# Editing a minibinder against salmolysin

The binder covers a mostly helical surface of salmolysin, a protein from Pseudomonadota. Along one helix, a hydrophobic patch of proline, valine and leucine lies between positively charged arginines. Beside it, loops and neighbouring helices offer serine hydroxyls, exposed backbone and further nonpolar side chains.

Target sequence: MEDIDLLRLRLTSSLRPMGVLWRHIAQEALTVHGISVSGGSALLFIGRLGEGVSHSALAEELGMEPASLVRIVDQLSQAGLLRREQGLHDRRVKTLWFTDAGRELSRKIETELVALRSRVLAPLSKADLEAALRVFHVLEQAAQTRPPNDPMLDKRHDRAAR

The starting minibinder has 70 residues and meets this surface with its first two helices and the loop between them.

Starting sequence: SFYSLPKEVQKIYFAEFLWNKAGDFQDEQFRKGKEDSEETKRFMRFIFDAVRIVDSDDDDAFEALLRFLR

Here is the predicted structure of the unmutated complex.
């Protein structure tokens, strides 16, 4: 077995564990400051998507079950961080808005995540970080290569004709 | 079979199994908005402790762990 084959094995087998560890690190760091990961993610994404985002749009962007997001939004609303409004043209649509406290907390969460990345990744040089990102880019590009005789090809040809 | 493999190979496969279970559990708990629950914390602590045993030189602890999870 060649040394390069061993390095490739160690790299690819590390991807899942590192994702698990990063989520755990982030969860512990936010919990110390009284910020839950699920609630914090909801606040961050409302900020990024824009206040007034629909409940369903937020659930889709987070990758969260709609019923679970209802519970998270209820908790955030009871904590005075969000308010809900019914849509102007469709009262079945619920839109999500920050309170002043919610907007401030969303900003604080962004600051805490920047600080966390700085602390955890401080031992790495810019060159180290860039090398790691090149690995991710290579994997992303490889995942976009479709296999031969893809049964979805006819559907994509219809879309591509546009 | 798994038990006929060299011990170090058993540890590699079992560590991969543990990490896949951890990742699947984390993803599911996030989808359900439950990653902050005590159930999630206990499970992740168990996985981290189990991984430490697998990474150790303590083969008796490793064998005990395998028996516990069967």
């Amino acid at each position: 077995m060649e040394d390069i084959d061993l390095l490739r094995l160690r790299l690819t087998s590390s991807l899942r564990p590192m994702g698990v560890l990063w989520r755990h690190i982030a969860q512990e760091a936010l919990t110390v400051h009284g910020i839950s990961v699920s609630g914090g993610s909801a606040l961050l994404f409302i900020g990024r998507l824009g206040e007034g985002v629909s409940h369903s749009a937020l659930a889709e962007e987070l990758g969260m079950e709609p019923a679970s997001l209802v519970r998270i939004v209820d908790q955030l609303s009871q904590a005075g961080l969000l308010r809900r409004e019914q849509g102007l043209h469709d009262r079945r649509v619920k839109t999500l808005w920050f309170t002043d406290a919610g907007r401030e907390l969303s900003r604080k969460i962004e600051t805490e995540l920047v600080a966390l990345r700085s602390r955890v990744l401080a031992p790495l040089s810019k060159a180290d970080l860039e090398a790691a990102l090149r690995v991710f880019h290579v994997l992303e590009q490889a995942a976009q290569t479709r296999p031969p005789n893809d049964p979805m090809l006819d559907k994509r040809h219809d879309r591509a004709a546009r | 079979s798994f038990y006929s493999l060299p011990k170090e190979v058993q540890k590699i496969y079992f560590a991969e199994f543990l990490w896949n279970k951890a990742g699947d559990f984390q993803d599911e708990q996030f989808r359900k908005g439950k990653e902050d629950s005590e159930e999630t914390k206990r499970f992740m602590r168990f996985i981290f402790d189990a991984v430490r045993i697998v990474d150790s030189d303590d083969d008796d602890a490793f064998e005990a762990l395998l028996r516990f999870l069967r």

All structures and binding outcomes here are predictions from computed models, not measurements. Each variant is built on and compared with the baseline, the best design so far.

## Variant 1: G23D+E35F

Binder Gly23, in helix 1, hydrogen-bonds through its backbone to target Arg16. In the binder's loop, Glu35 lies against target Val37 and hydrogen-bonds with Gln27 and Ser38. At first look, the pair seems to hurt predicted binding severely, and the baseline stays. The variant cannot be placed reliably on the target. Phenylalanine cannot make glutamate's side-chain hydrogen bond, but either edit could be responsible.

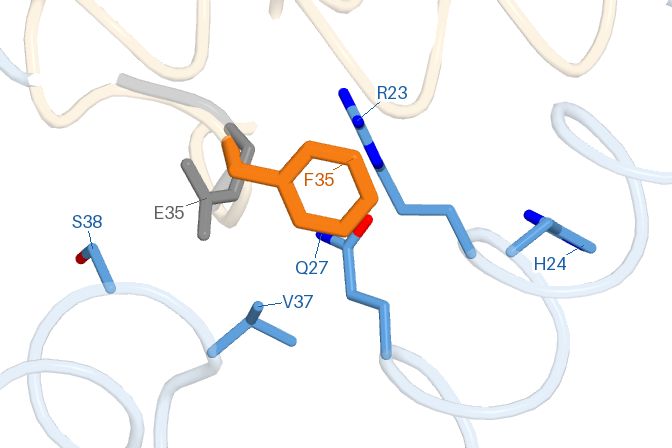
E35F, laid onto the earlier design's pose near target Gln27, Val37 and Ser38, with the old side chain gray, the new one orange and target residues blue. The close-ups each come from a single predicted structure, whose polar contacts are dashed; some don't hold up in repeat predictions, and the text doesn't count them.

## Variant 2: Q26V+K41L

Binder Gln26 rests on target Val20 and Arg23 and hydrogen-bonds to the Val20 backbone. Binder Lys41, in helix 2, has no lasting contact. If these edits are introduced, binding is expected to weaken, so neither is kept. No dependable bound structure emerges. Valine lacks glutamine's amide and suits helices less well, which may contribute.

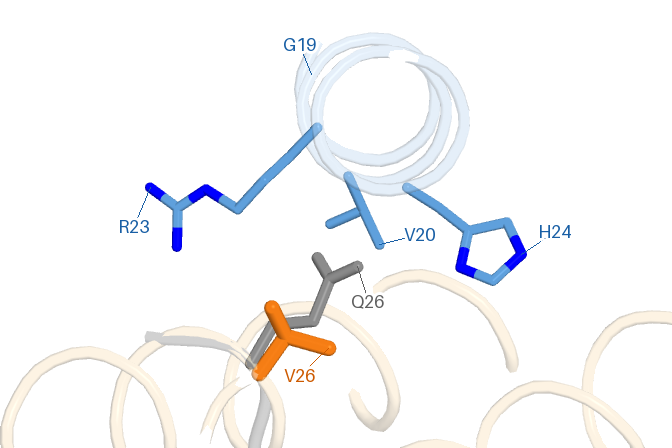
Q26V beside target Val20, Arg23 and His24.

## Variant 3: A15S+A22L+E35D

Binder Ala15 makes no steady contact, Ala22 grazes target Val20, and binder Glu35 meets target Gln27, Val37 and Ser38. The prediction labels this set roughly affinity-neutral, and the baseline stands. The new Leu22 rests on target Val20, while binder Asp35 hydrogen-bonds to the backbone of target Val37 and Ser38 and to the serine's hydroxyl. Gains and costs may cancel, or each may be small.

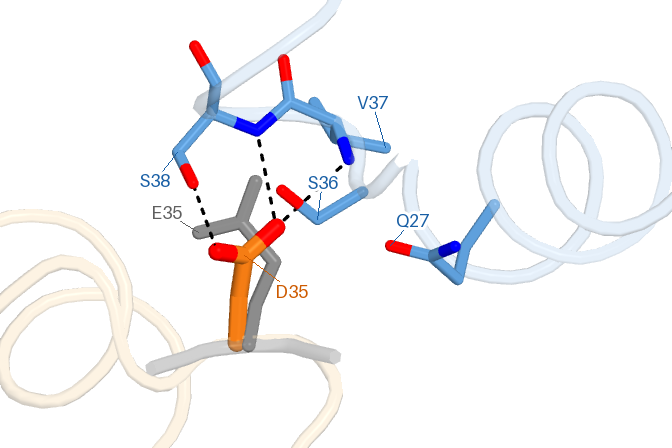
E35D with target Gln27, Ser36, Val37 and Ser38.

## Variant 4: G23I

Binder Gly23, whose backbone bonds to target Arg16, now changes alone. The model suggests that isoleucine hurts binding greatly, and it is discarded. With no trustworthy placement, its contacts are unknown. Isoleucine branches right beside the backbone and might crowd the target where the helices approach closely.

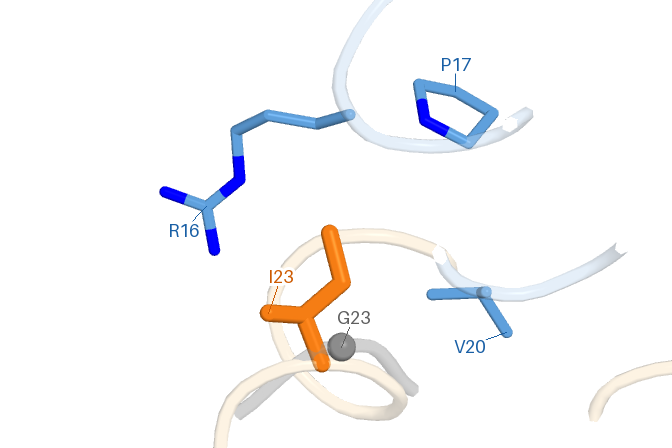
G23I opposite target Arg16, Pro17 and Val20.

## Variant 5: A22S+K41L+M44G

Binder Ala22 and Met44 only brush target Val20, and binder Lys41 has no regular partner. With these edits, the computed verdict is impaired binding, so the baseline remains. The bound arrangement is uncertain. Serine and glycine favor helices less than the residues they replace, so the cost may lie in the binder's own fold.

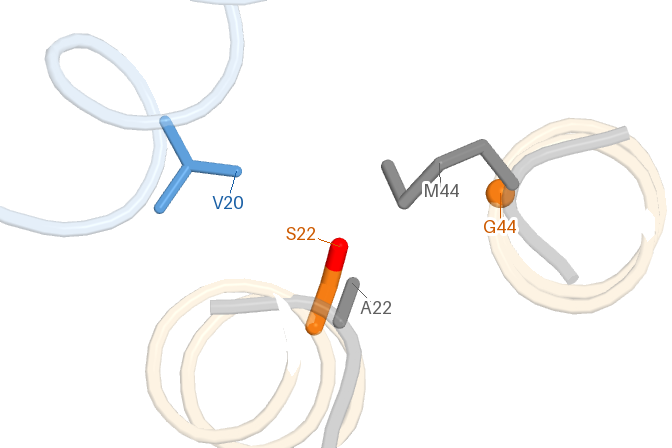
A22S and M44G near target Val20.

## Variant 6: K32Q+E35R+K41A

The backbone of binder Lys32 bonds to target Ser68 and Arg71. Binder Glu35 sits at target Val37 and Ser38, while binder Lys41 makes no steady contact. The set is classed as affinity-reducing in the prediction and is dropped. No reliable complex results. One possible cause is that arginine's side chain cannot accept a hydrogen bond from the target backbone as glutamate's can.

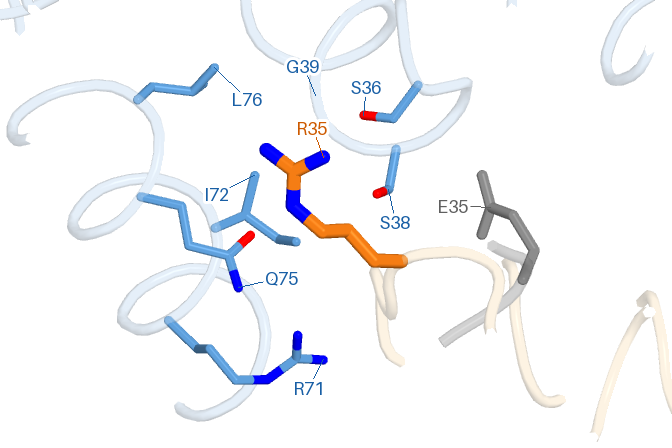
E35R, laid onto the earlier design's pose, near target Ser36, Ser38, Arg71 and Ile72.

## Variant 7: F48Q

Binder Phe48, in helix 2, lies against target Leu21 and His24. On a quick reading, glutamine seems to hurt modelled binding, so phenylalanine stays. The new side chain only skims target His24 and loses Leu21. A flexible polar amide is probably a poor substitute for a ring covering this patch.

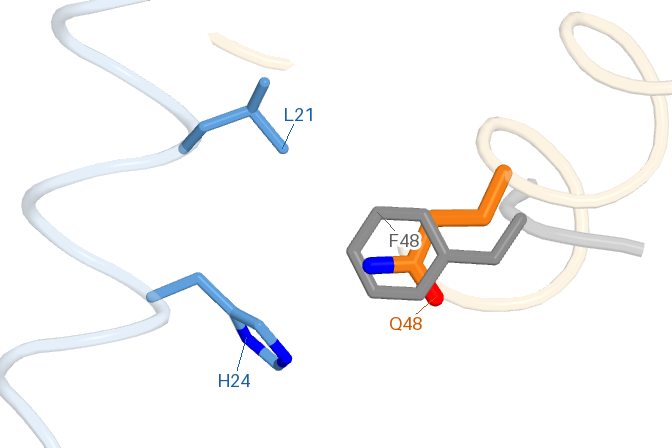
F48Q beside target Leu21 and His24.

## Variant 8: G23N+D36L+K41S

Binder Gly23 bonds to target Arg16, binder Asp36 touches target Ser36, and binder Lys41 has no lasting contact. If all three change, predicted binding stays about the same, and the edits are not adopted. Binder Leu36 reaches target Thr31 and Ile35 as well as Ser36. Target Arg16 now meets binder Asn20 and Asn23 but loses its salt bridges to binder Asp24 and Asp27, which suggests an even trade.

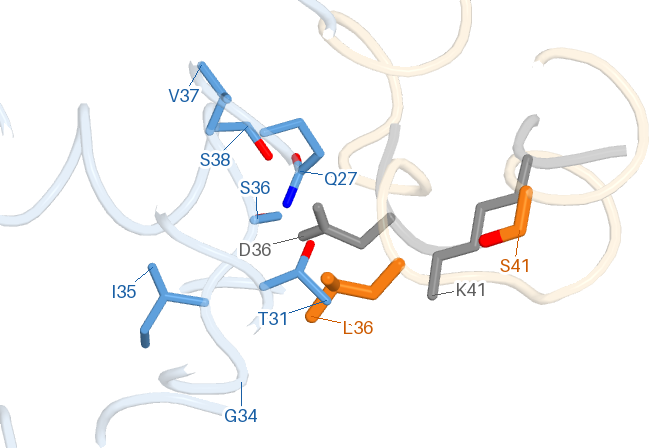
D36L and K41S with target Thr31, Ile35 and Ser36.

## Variant 9: K21L+R45D

Neither binder Lys21, in helix 1, nor Arg45, in helix 2, touches the target consistently. The computed annotation is affinity-enhancing, and this variant becomes the baseline. The new residues also make no steady contact, so contacts do not explain the gain. Making the binder more negative may suit this arginine-rich site, or the edits may steady its fold.

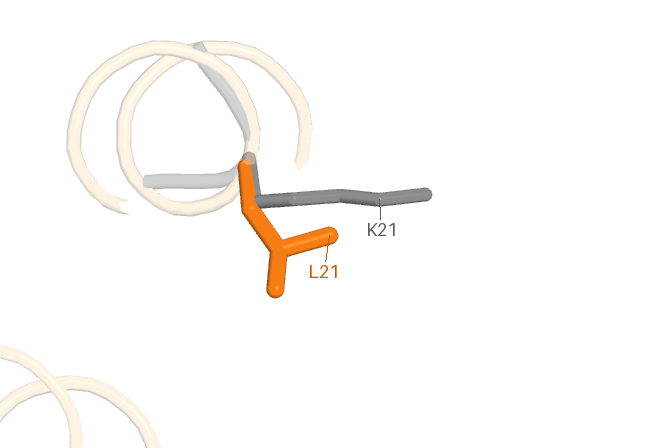
K21L, with no target residue close enough to be drawn.

## Variant 10: E35D

In the new baseline, binder Glu35 simply rests against target Val37. Shortening it appears to help predicted binding, and E35D is carried forward. Binder Asp35 hydrogen-bonds to the backbone of target Val37 and Ser38 and to the Ser38 hydroxyl. Binder Phe30 also gains target Arg23, Val37 and Ser38 while leaving Leu62. The shorter side chain probably positions its carboxylate better. Variant 3 has the same hydrogen bonds without a gain, so the benefit seems to depend on the accompanying sequence.

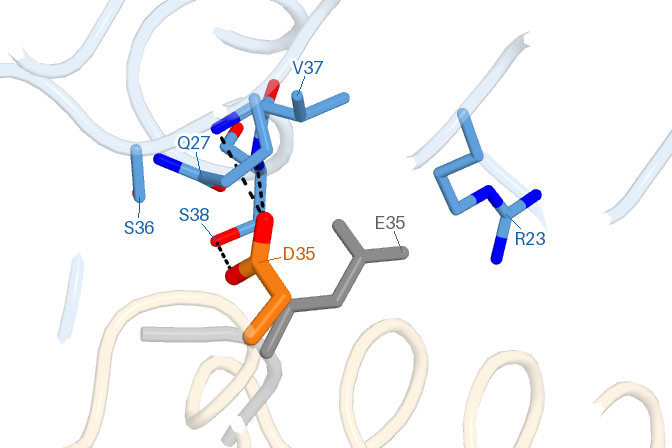
E35D among target Arg23, Ser36, Val37 and Ser38.

## Variant 11: D36L

Binder Asp36, in the loop, leans on target Ser36. If leucine is introduced, the expected result is weaker binding, so aspartate stays. Leucine still touches target Ser36, but without the extra packing of variant 8. It may give up a useful charge or loop preference for nothing in return.

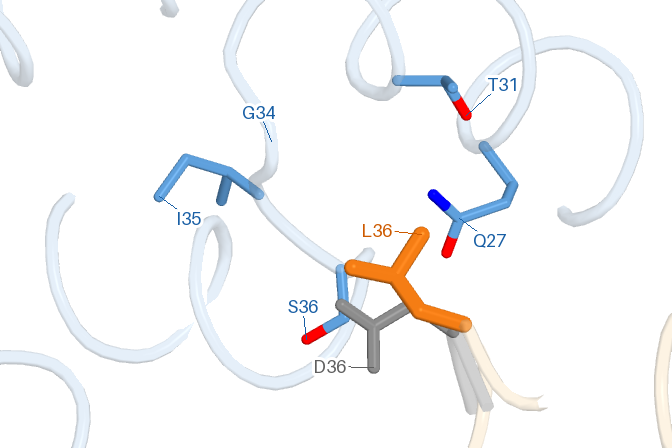
D36L near target Thr31, Ile35 and Ser36.

## Variant 12: Q26N+D27M+R31V

Binder Gln26 bonds to target Val20, and binder Asp27 forms a salt bridge with target Arg23. The backbone of binder Arg31 bonds to target Glu65 and Ser68. The prediction marks the set as strongly affinity-reducing, and it is rejected. The model settles on no clear placement. A shorter amide, a lost charge and a branched residue in the helix could each contribute.

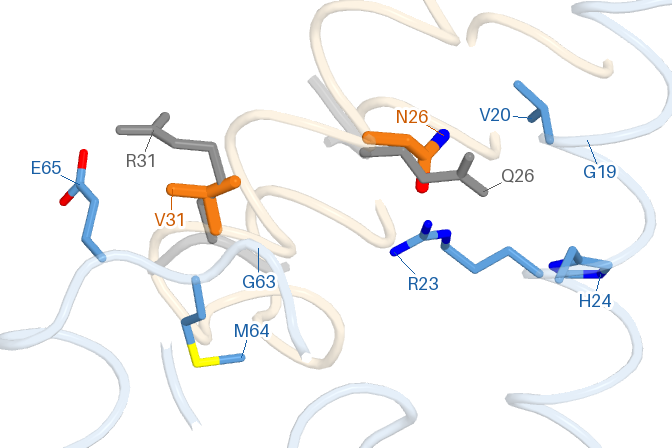
R31V and Q26N with target Val20, Arg23, Met64 and Glu65.

## Variant 13: N20R+G23Y

Binder Asn20 and Gly23 lightly touch target Arg16, and the glycine also grazes target Val20. The pair looks about neutral for modelled binding, leaving the baseline unchanged. Binder Tyr23 lies on target Arg16 and Val20. Binder Arg20 brings a like charge against target Arg16, which loses its salt bridge to binder Asp24. Added packing may offset poorer electrostatics. Since tyrosine fits here, size alone is unlikely to explain the isoleucine result.

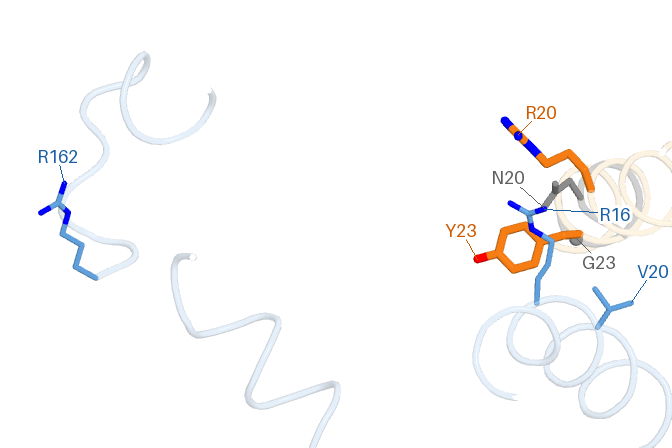
G23Y and N20R beside target Arg16 and Val20.

## Variant 14: Q26W+R31N+G33T

Binder Gln26 bonds to target Val20, and binder Arg31 to target Glu65 and Ser68. Gly33, in the binder's loop, skims target Ser38, Ser68 and Ile72. With these edits in place, the predicted verdict is a large impairment, and none is kept.

Binder Trp26 meets target Arg23, His24 and Gln27 but loses Val20. Binder Asn31 still bonds to target Glu65 and Ser68, and binder Thr33 reaches target Arg71, Ile72 and Gln75. Meanwhile, binder Lys32 loses its backbone bonds to target Ser68 and Arg71. The new packing apparently cannot repay the lost hydrogen bonds.

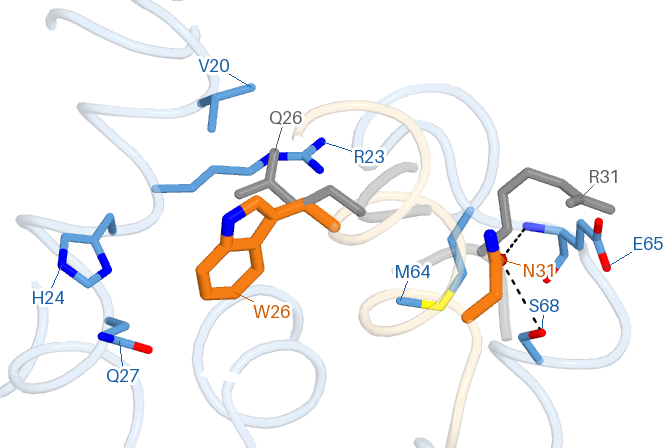
R31N and Q26W with target Val20, Arg23, His24, Glu65 and Ser68.

## Variant 15: Q26E+D27E+D35E

Binder Gln26 bonds to target Val20, binder Asp27 pairs with target Arg23, and binder Asp35 holds target Val37 and Ser38. The computed label is sharply affinity-reducing, so the baseline holds. Binder Glu26 loses target Val20 and takes over the Arg23 salt bridge, while binder Glu27 turns to target Arg16. Binder Glu35 no longer hydrogen-bonds to target Val37. Each edit looks conservative, but geometry seems to matter more here than added negative charge.

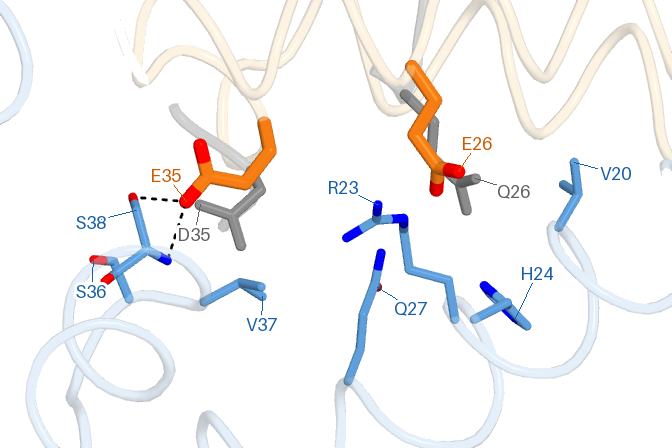
D35E and Q26E near target Val20, Arg23, Val37 and Ser38.

## Variant 16: W19F+A50K+D57G

Binder Trp19 covers target Pro17, Val20 and Leu21. Binder Ala50, in helix 2, and Asp57, in a loop, have no steady contacts. Together the edits seem to help predicted binding, and all three enter the baseline. Binder Phe19 covers the same patch, and Lys50 and Gly57 gain no partners. Elsewhere, binder Glu8 gains a salt bridge to target Arg10, and binder Ile12 meets target Leu9. The smaller ring may let helix 1 settle closer, although no edit can be credited alone.

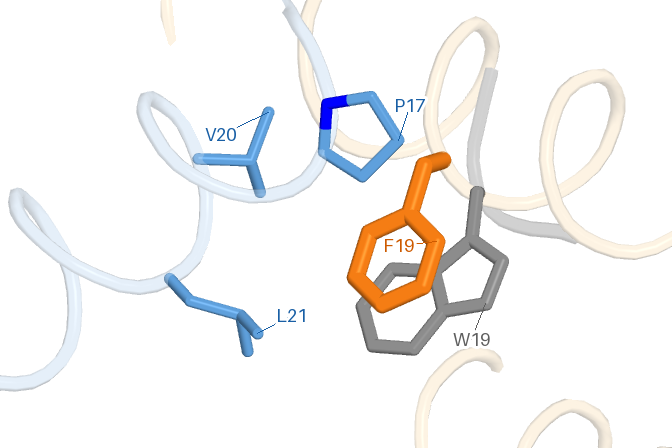
W19F against target Pro17, Val20 and Leu21.

## Variant 17: F30V

Binder Phe30 nestles among target Val37, Ser38, Ser41 and Met64. If valine replaces it, binding is expected to suffer greatly, so phenylalanine is retained. Valine reaches only target Arg23. Binder Gln26 also loses target Val20, and binder Asp27 loses its salt bridge to target Arg23. The ring probably both fills this hollow and keeps its neighbours aligned.

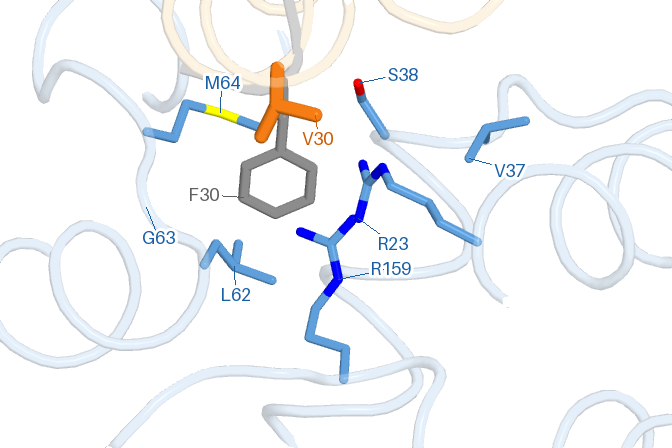
F30V with target Arg23, Val37, Ser38 and Met64.

## The resulting design

The best design is variant 16, which carries W19F+K21L+E35D+R45D+A50K+D57G. It is predicted to bind far better than the start, and its interface is modelled with confidence.

Final sequence: SFYSLPKEVQKIYFAEFLFNLAGDFQDEQFRKGKDDSEETKRFMDFIFDKVRIVDSGDDDAFEALLRFLR

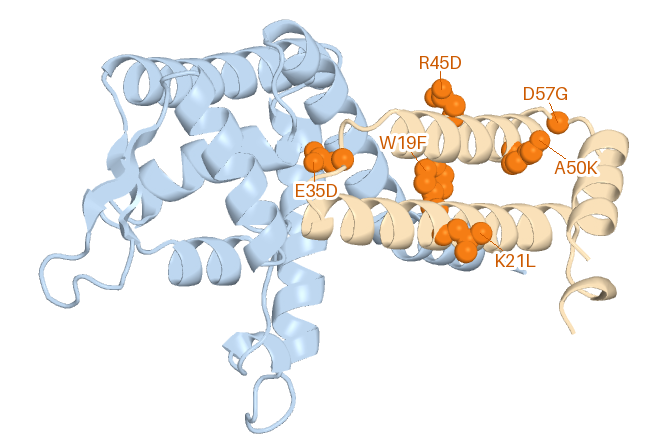
The whole final complex, with the target pale blue, the binder pale orange and side chains that differ from the start as orange spheres.

## What this target wants from a binder

The predictions favor a long helix with aromatic anchors. Binder Phe19 covers target Pro17, Val20 and Leu21, and binder Phe30 sits among target Val37, Ser38, Ser41 and Met64. From helix 2, binder Phe48 covers target Leu21 and His24. Single edits support the rings at binder positions 30 and 48. Binder Glu8 and Ile12 extend the interface to target Arg10 and Leu9.

They also favor polar side chains of well-matched length. The clearest cases are binder Asp35, bonded to target Val37 and Ser38, and its loop neighbour, binder Asp36. Combined edits suggest keeping binder Gln26 for the backbone of target Val20, binder Asp24 and Asp27 for target Arg16 and Arg23, and the backbone of binder Arg31 and Lys32 within reach of target Glu65, Ser68 and Arg71.

On the binder, the predictions disfavor isoleucine at 23, valine at 30, glutamine at 48 and leucine alone at 36. More broadly, they argue against adding bulk or charge at the expense of established hydrogen bonds.